# Varying a minibinder against Staphylococcal accessory regulator U

The target is Staphylococcal accessory regulator U, from Eubacteriales.

Target sequence: MQIRIGRFISILYRKNQIFLSSVLKPLGLSASEYPILLVLYDDDGLTQEDLTSRLHLDKSAVARAIHSLEEKGFIHKEKDAADQRCNRISLMPPSLEVRPCIMEALDQWNEILMSGMNAEERDAAYQVLIRMTDNVKRR

Starting binder sequence: SEEEERERKRRLLKYLRMGYAFLQERLRRAESSGDGSEKKIAMFKERLAALEADMKKLEKELQ

Co-folded model of the target and the binder:
């Protein structure tokens, strides 16, 4: 029989969003804003176009999330010195202050997802998910 | 199960408390520095009150 995983992806996505909301909402953040912060934690000072490309999200959705984060004081937007038509996005102190809380919560969620798995199963799950992600990003 | 549900509530309470502390500090900075607008200060106070209400409700459920 053919293996079909789409149902499980849907369940995991929904539960992930519920969990993230429980962490982010008390911090004044939404699930739509958090991916932007995650990218900037790894690589601060990216342009808005860079962020859109890395997130594989709709340009207008990213723009709305950036605007909301700026209004809340989580990020700073300024014109790029190399190209005045582009904006560079940088983290403000509140974003750095919540980073440990967000990372701890992501670690806790990861332990929930992988509960009962041994080291080999955890590594296999990680590798398979990376490959699946790579397969759809090229499309 | 009842124990799984209680554990989920404990995690939520932890996040509510962290959010409360975070927003309380943001409010303190906004009031002391004079950089915060009256609108932002009002927003922080409103969110803090909502978080406090949620925390109290959850603390009662866990007793």
């Amino acid at each position: 029989m053919q293996i079909r995983i789409g149902r499980f992806i849907s369940i995991l996505y929904r539960k992930n969003q519920i969990f993230l909301s429980s962490v982010l909402k008390p911090l004044g953040l939404s699930a739509s804003e958090y991916p932007i912060l995650l990218v900037l934690y790894d690589d601060d000072g990216l342009t808005q176009e860079d962020l859109t490309s890395r997130l594989h999200l709709d340009k207008s959705a990213v723009a709305r999330a950036i605007h909301s984060l700026e209004e809340k004081g989580f990020i700073h937007k300024e014109k790029d010195a190399a190209d005045q038509r582009c904006n560079r996005i940088s983290l403000m102190p509140p974003s750095l202050e919540v980073r440990p809380c967000i990372m701890e919560a992501l670690d806790q969620w990861n332990e929930i997802l992988m509960s009962g798995m041994n080291a080999e199963e955890r590594d296999a799950a990680y590798q398979v998910l990376i490959r699946m992600t790579d397969n759809v990003k090229r499309r | 199960s009842e124990e799984e549900e209680r554990e989920r509530k404990r995690r939520l309470l932890k996040y509510l408390r962290m959010g409360y502390a975070f927003l309380q500090e943001r409010l303190r900075r906004a009031e002391s520095s004079g950089d915060g607008s009256e609108k932002k200060i009002a927003m922080f106070k409103e969110r803090l009150a909502a978080l406090e209400a949620d925390m109290k409700k959850l603390e009662k459920e866990l007793q």

All structures and changes in binding described here are computed predictions, not measurements.

## Step 1: M18Q

With the starting design as the reference, what does M18Q in the binder's first helix do?

Result: The variant is predicted to bind more weakly and is not kept. M18 lies against the target's C101, a nonpolar contact that probably suits methionine better than glutamine's polar amide. The variant cannot be placed reliably on the target.

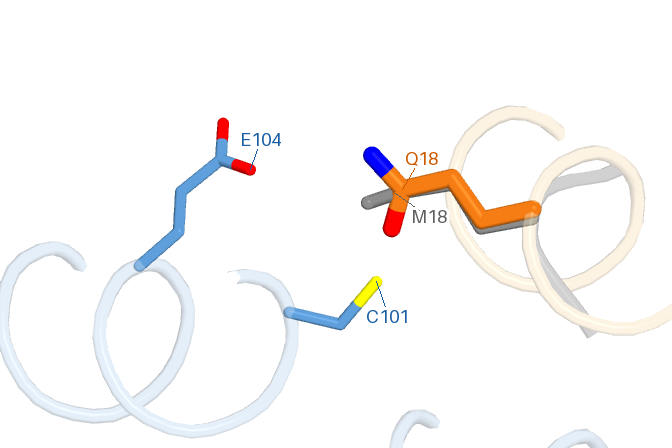
M18Q near target C101 and E104, with the old side chain in gray, the new one in orange and target residues in blue. In every panel, a dashed line is a polar contact in that particular model; the text follows the consensus of the predictions, so the two can differ.

## Step 2: R26W

How does R26W, farther along the same helix, fare?

Result: A weaker binder is expected, so the reference stands. R26 hydrogen-bonds to the backbone of target K72 and rests on target P94. A rigid indole may be unable to mimic arginine's long, flexible reach, although the variant's placement is uncertain.

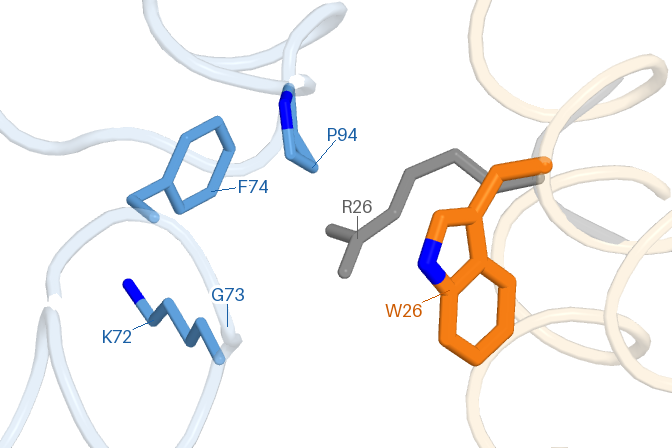
R26W laid onto the reference's pose, with target K72, G73, F74 and P94.

## Step 3: F22W

What happens when F22W enlarges an aromatic side chain on the first helix?

Result: It is predicted to bind more weakly, and F22 stays. The phenyl ring sits among target L27, F74, P94 and V98. Tryptophan may be too bulky for this hydrophobic patch, but there is no dependable model of its fit.

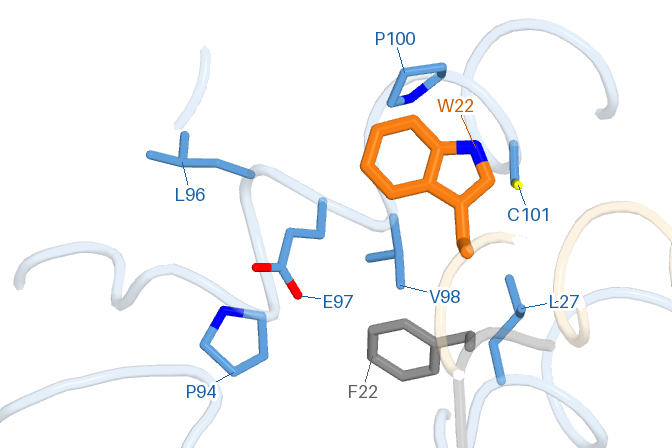
F22W with target residues including L27, P94, E97 and V98.

## Step 4: Y15F+R26K+L51M

What comes of Y15F+R26K+L51M, conservative mutations spread over both helices?

Result: The combination is expected to be a weaker binder and is dropped. Y15F removes the hydroxyl that bonds to target Q108, R26K replaces the group that reaches the backbone of target K72, and L51M changes a side chain resting on target P26. The new contacts are uncertain, and no single mutation can be blamed.

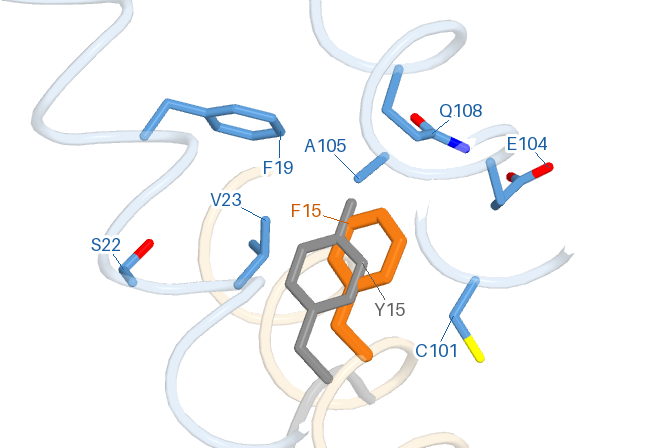
Y15F with target residues including V23, A105 and Q108.

## Step 5: L12F+G19V

How does adding nonpolar bulk to the first helix with L12F+G19V affect binding?

Result: This design is predicted to bind far more tightly and becomes the reference. Binder L12 only grazes target S22, whereas F12 meets target V23. Binder V19 settles against target P26 and L27, which glycine hardly reaches. Better coverage of this hydrophobic surface is a plausible cause, though neither mutation is tested alone.

The binder also shifts. Its R11 gains a salt bridge to target E104 and a backbone hydrogen bond with target Q108, while its Y15 switches its hydrogen bond from Q108 to the backbone of target V23. Binder L16 loses contact with target P26, as does binder F22 with target P94.

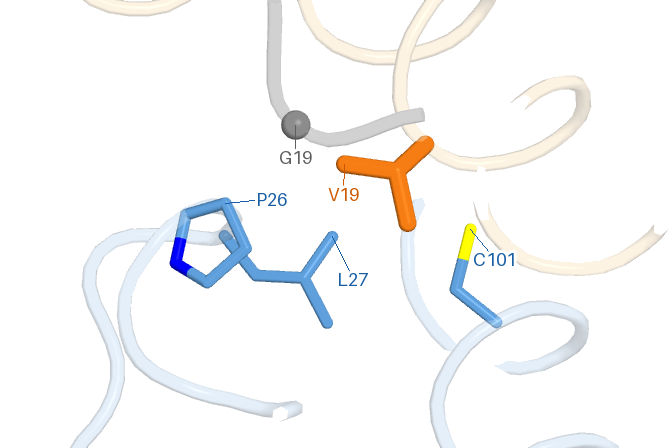
G19V beside target P26, L27 and C101.

## Step 6: F22K

What if F22K replaces the binder's phenyl ring with a positively charged chain?

Result: Much weaker binding is predicted, and the reference is unchanged. F22 now touches target L27, F74, E97 and V98. Lysine could in principle pair with E97, but it probably covers the nonpolar neighbours poorly. No clear binding arrangement emerges.

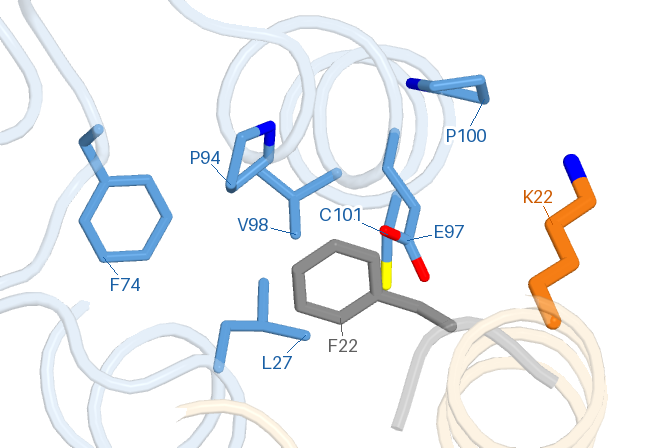
F22K with target residues including L27, F74, E97 and V98.

## Step 7: R11M+L23P

What do R11M+L23P, both in the first helix, do together?

Result: The variant is expected to be a far weaker binder and is set aside. Methionine cannot form R11's salt bridge with target E104. Binder L23 only brushes target P26, but proline lacks a backbone NH and may disrupt the helix. Either could matter, and the modelled complex is too uncertain to say more.

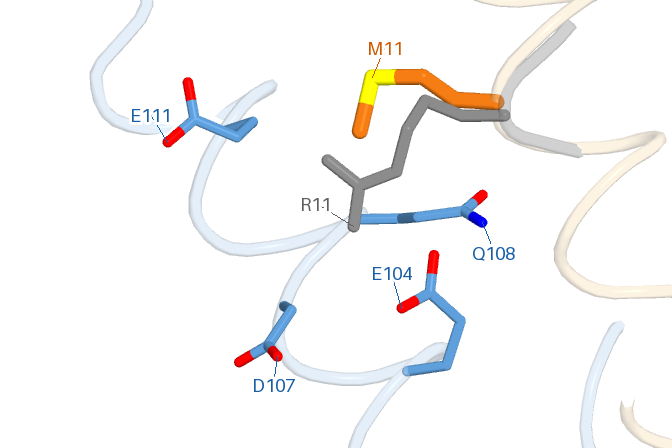
R11M laid onto the reference's pose, near target E104, D107, Q108 and E111.

## Step 8: Y15R+R26E

How does the design respond when Y15R+R26E alters the charges along the first helix?

Result: It is predicted to bind much more weakly, so neither mutation is kept. Binder Y15 lies against target V23, C101, E104 and A105, a surface that seems to suit an aromatic ring. Glutamate's side chain cannot donate the hydrogen bond that R26 gives to the backbone of target K72. Both are possible causes, with no reliable structure to check them against.

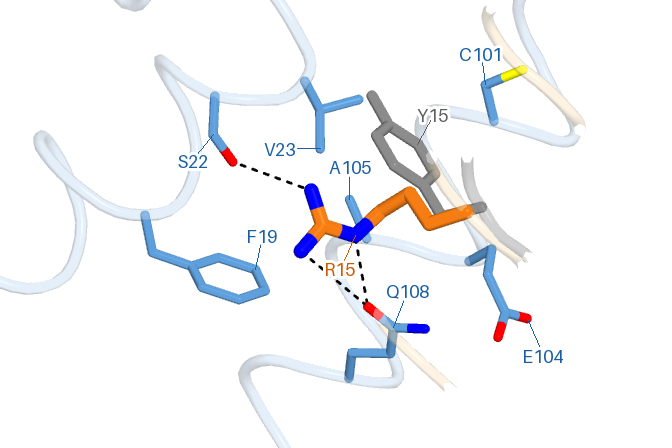
Y15R with target residues including V23, C101, E104 and A105.

## Step 9: Y15T+M18V

What follows when Y15T+M18V puts short, branched side chains in the middle of that helix?

Result: Weaker binding is predicted, and the reference holds. T15 keeps tyrosine's contacts with target V23 and A105 but loses C101, E104 and the hydrogen bond. V18 still reaches target C101 and E104, but not P100. The shorter side chains apparently cover less of the surface.

Elsewhere, binder V19 loses target P26. Binder R11 trades its salt bridge and backbone hydrogen bond for a different bond to target Q108 and contact with target E111 and I112.

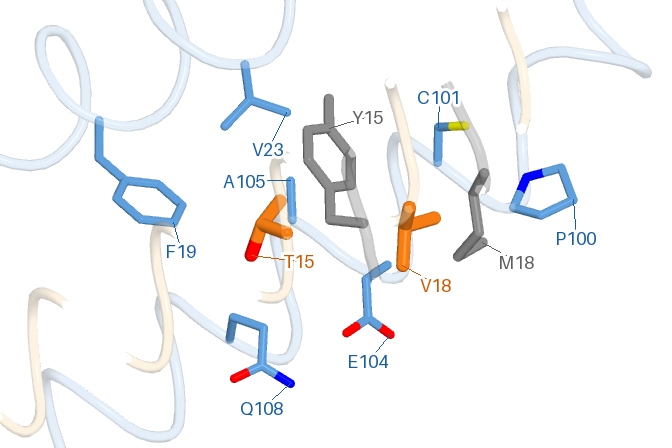
Y15T+M18V with target residues including V23, P100, C101, E104 and A105.

## Step 10: L23D+R29G

What is the effect of L23D+R29G, toward the end of the first helix?

Result: This pair is expected to make a weaker binder and is discarded. R29's salt bridge with target E97 disappears, as does L23's light touch on target P26. The binder sits differently, with neither new residue in lasting contact with the target. The lost charge pair may contribute, and both replacements tend to destabilize helices.

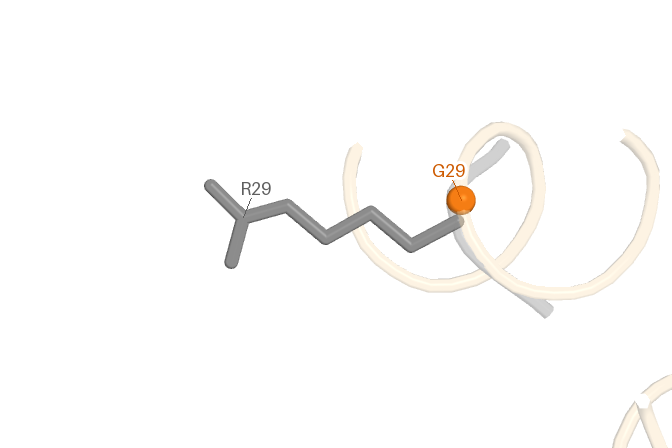
R29G with the old binder laid onto the new pose and no target residue close enough to draw.

## Step 11: M18W+R47I

How does M18W+R47I, one mutation in each helix, compare with the reference?

Result: It is predicted to bind far more weakly and is not carried forward. Binder M18 fits against target P100, C101 and E104, where tryptophan may be too large. Binder R47 only skims target K25 through G28. The variant has no trustworthy placement, and the two effects cannot be separated.

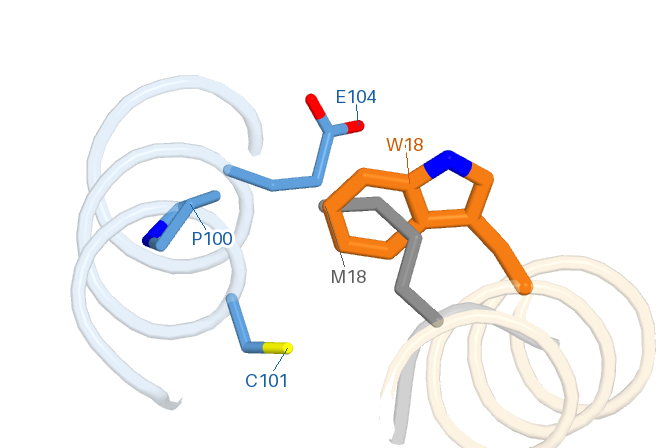
M18W beside target P100, C101 and E104.

## Step 12: L23K

What does L23K in the first helix do on its own?

Result: A much weaker binder is expected, so L23 stays. Leucine is only just in reach of target P26, while lysine hydrogen-bonds to that residue's backbone. Binder K14 also comes to rest on target E104. However, binder F12 loses target V23, and binder R26 loses target P94. These losses may outweigh the new bond, though they do not clearly explain so large a drop.

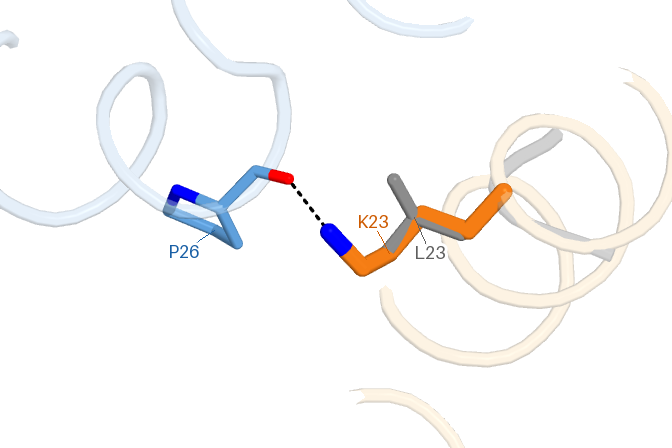
L23K beside target P26.

## Step 13: Y15E+V19Y

What happens with Y15E+V19Y, about one helical turn apart?

Result: The design is predicted to bind far more weakly, leaving the reference in place. Y15E removes the ring and its hydrogen bond to target V23, and may put a negative charge near target E104. Tyrosine at binder position 19 could crowd target P26 and L27, where valine fits. Where this variant would sit is unresolved.

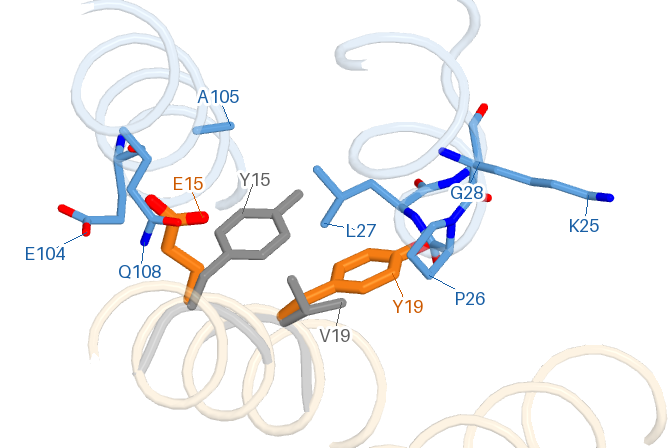
Y15E+V19Y laid onto the reference's pose, with target residues including P26, L27, E104 and A105.

## Step 14: F22E

What if F22E gives binder position 22 a negative charge?

Result: It is expected to be a far weaker binder and is rejected. The ring's contacts with target L27, F74, E97 and V98 give way to a salt bridge with target R99, in a different binding arrangement. Together with the tryptophan and lysine variants, this suggests that the patch favors a nonpolar side chain of phenylalanine's size.

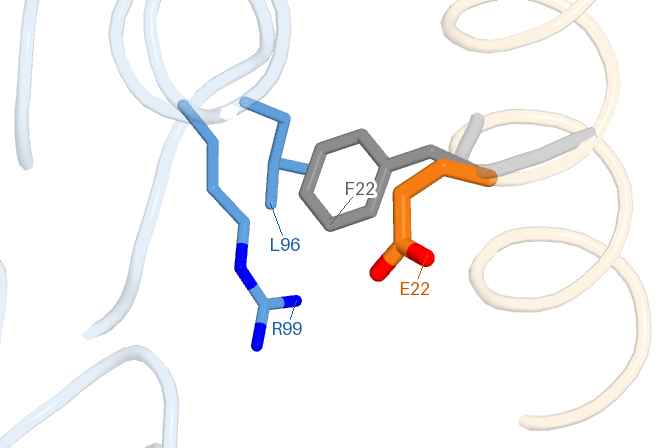
F22E with the old binder laid onto the new pose, near target L96 and R99.

## Step 15: L23V

How does shortening a first-helix side chain with L23V turn out?

Result: The variant is predicted to bind more tightly and becomes the reference. Like leucine, valine makes only glancing contact with target P26, but neighbouring binder F22 regains target P94. The benefit may therefore be indirect, with a compact nonpolar residue letting the ring seat better.

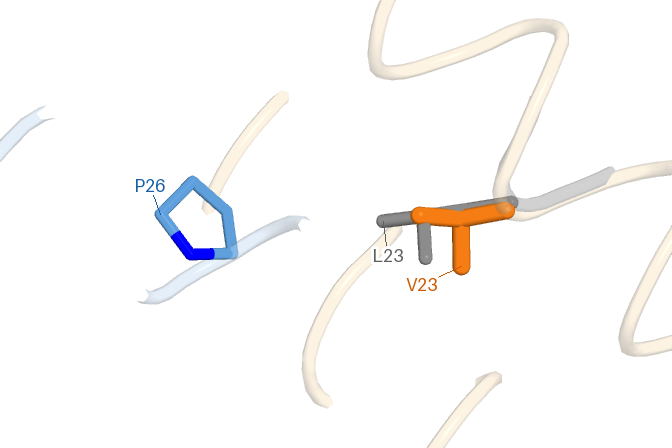
L23V beside target P26.

## Step 16: V19A+A30E+R47T

What does V19A+A30E+R47T, spanning both helices, bring?

Result: A stronger binder is expected, and all three mutations enter the reference. A19 gives up valine's close fit with target P26 and L27, only brushing L27 and C101. On the second helix, T47 rests against target P26, which arginine merely skims. Binder position 30 has no lasting target contact before or after, while binder K14 gains packing and a salt bridge with target E104.

T47 may take over part of valine's role, but no mutation can be credited individually.

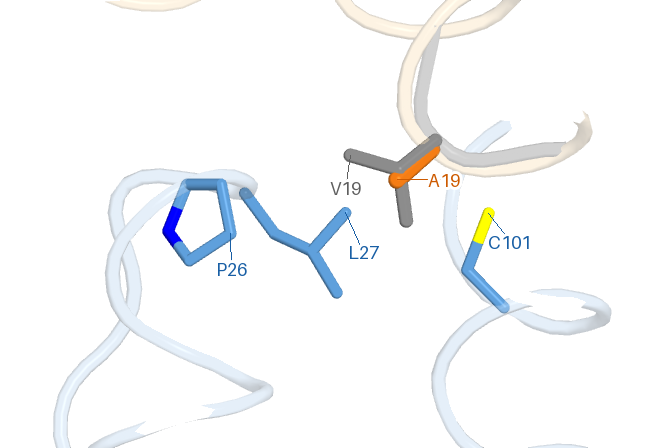
V19A beside target P26, L27 and C101.

## Step 17: K14R+M18R

What happens when K14R+M18R places arginines on adjacent turns of the first helix?

Result: The design is predicted to bind more weakly, and the reference stays. Despite keeping the positive charge, R14 loses lysine's salt bridge with target E104. R18 only grazes target P100 and C101, where methionine fits closely. Binder R11 also loses its contacts with target Q108, and binder Y15 loses target A105, suggesting that this whole region loosens.

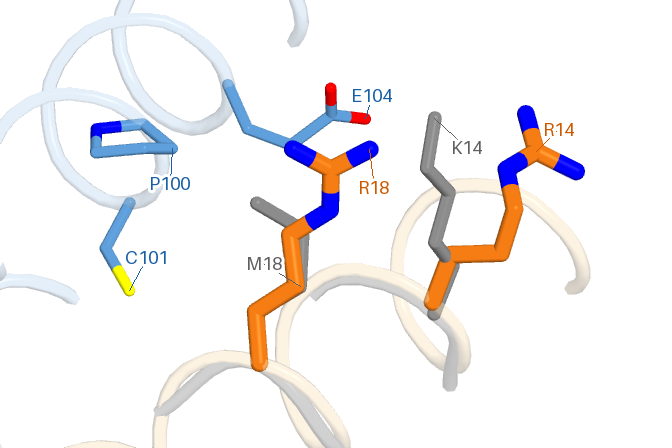
K14R+M18R near target P100, C101 and E104.

## What does this target want from a binder?

The best design overall comes from step 16. It carries L12F+G19A+L23V+A30E+R47T and is predicted to bind far more tightly than the start, with a confidently modelled interface.

Final binder sequence: SEEEERERKRRFLKYLRMAYAFVQERLRREESSGDGSEKKIAMFKETLAALEADMKKLEKELQ

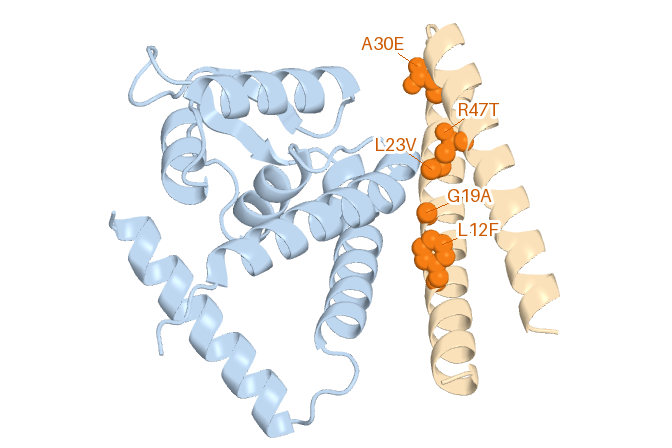
The final complex, with the target in pale blue, the binder in pale orange and side chains that differ from the start as orange spheres.

The predictions favor a largely nonpolar face on the binder's first helix. F22 covers target L27, F74, P94, E97 and V98, and flexible M18 lies over target P100, C101 and E104. Y15 combines ring packing with a hydrogen bond to the backbone of target V23, a residue that binder F12 also touches. From the second helix, T47 and L51 cover target P26. Small nonpolar residues appear to suit binder positions 19 and 23.

Around this face, the models favor positively charged binder side chains: R11 and K14 for target E104, R29 for target E97, and R26 for the backbone of target K72.

The predictions argue against charge or extra bulk at binder position 22, glutamine at 18, lysine at 23 and tryptophan at 26. With less certainty, because the mutations come in combinations, they also discourage replacing Y15, trying other residues in place of M18, removing the salt bridges, and introducing proline or glycine into the first helix.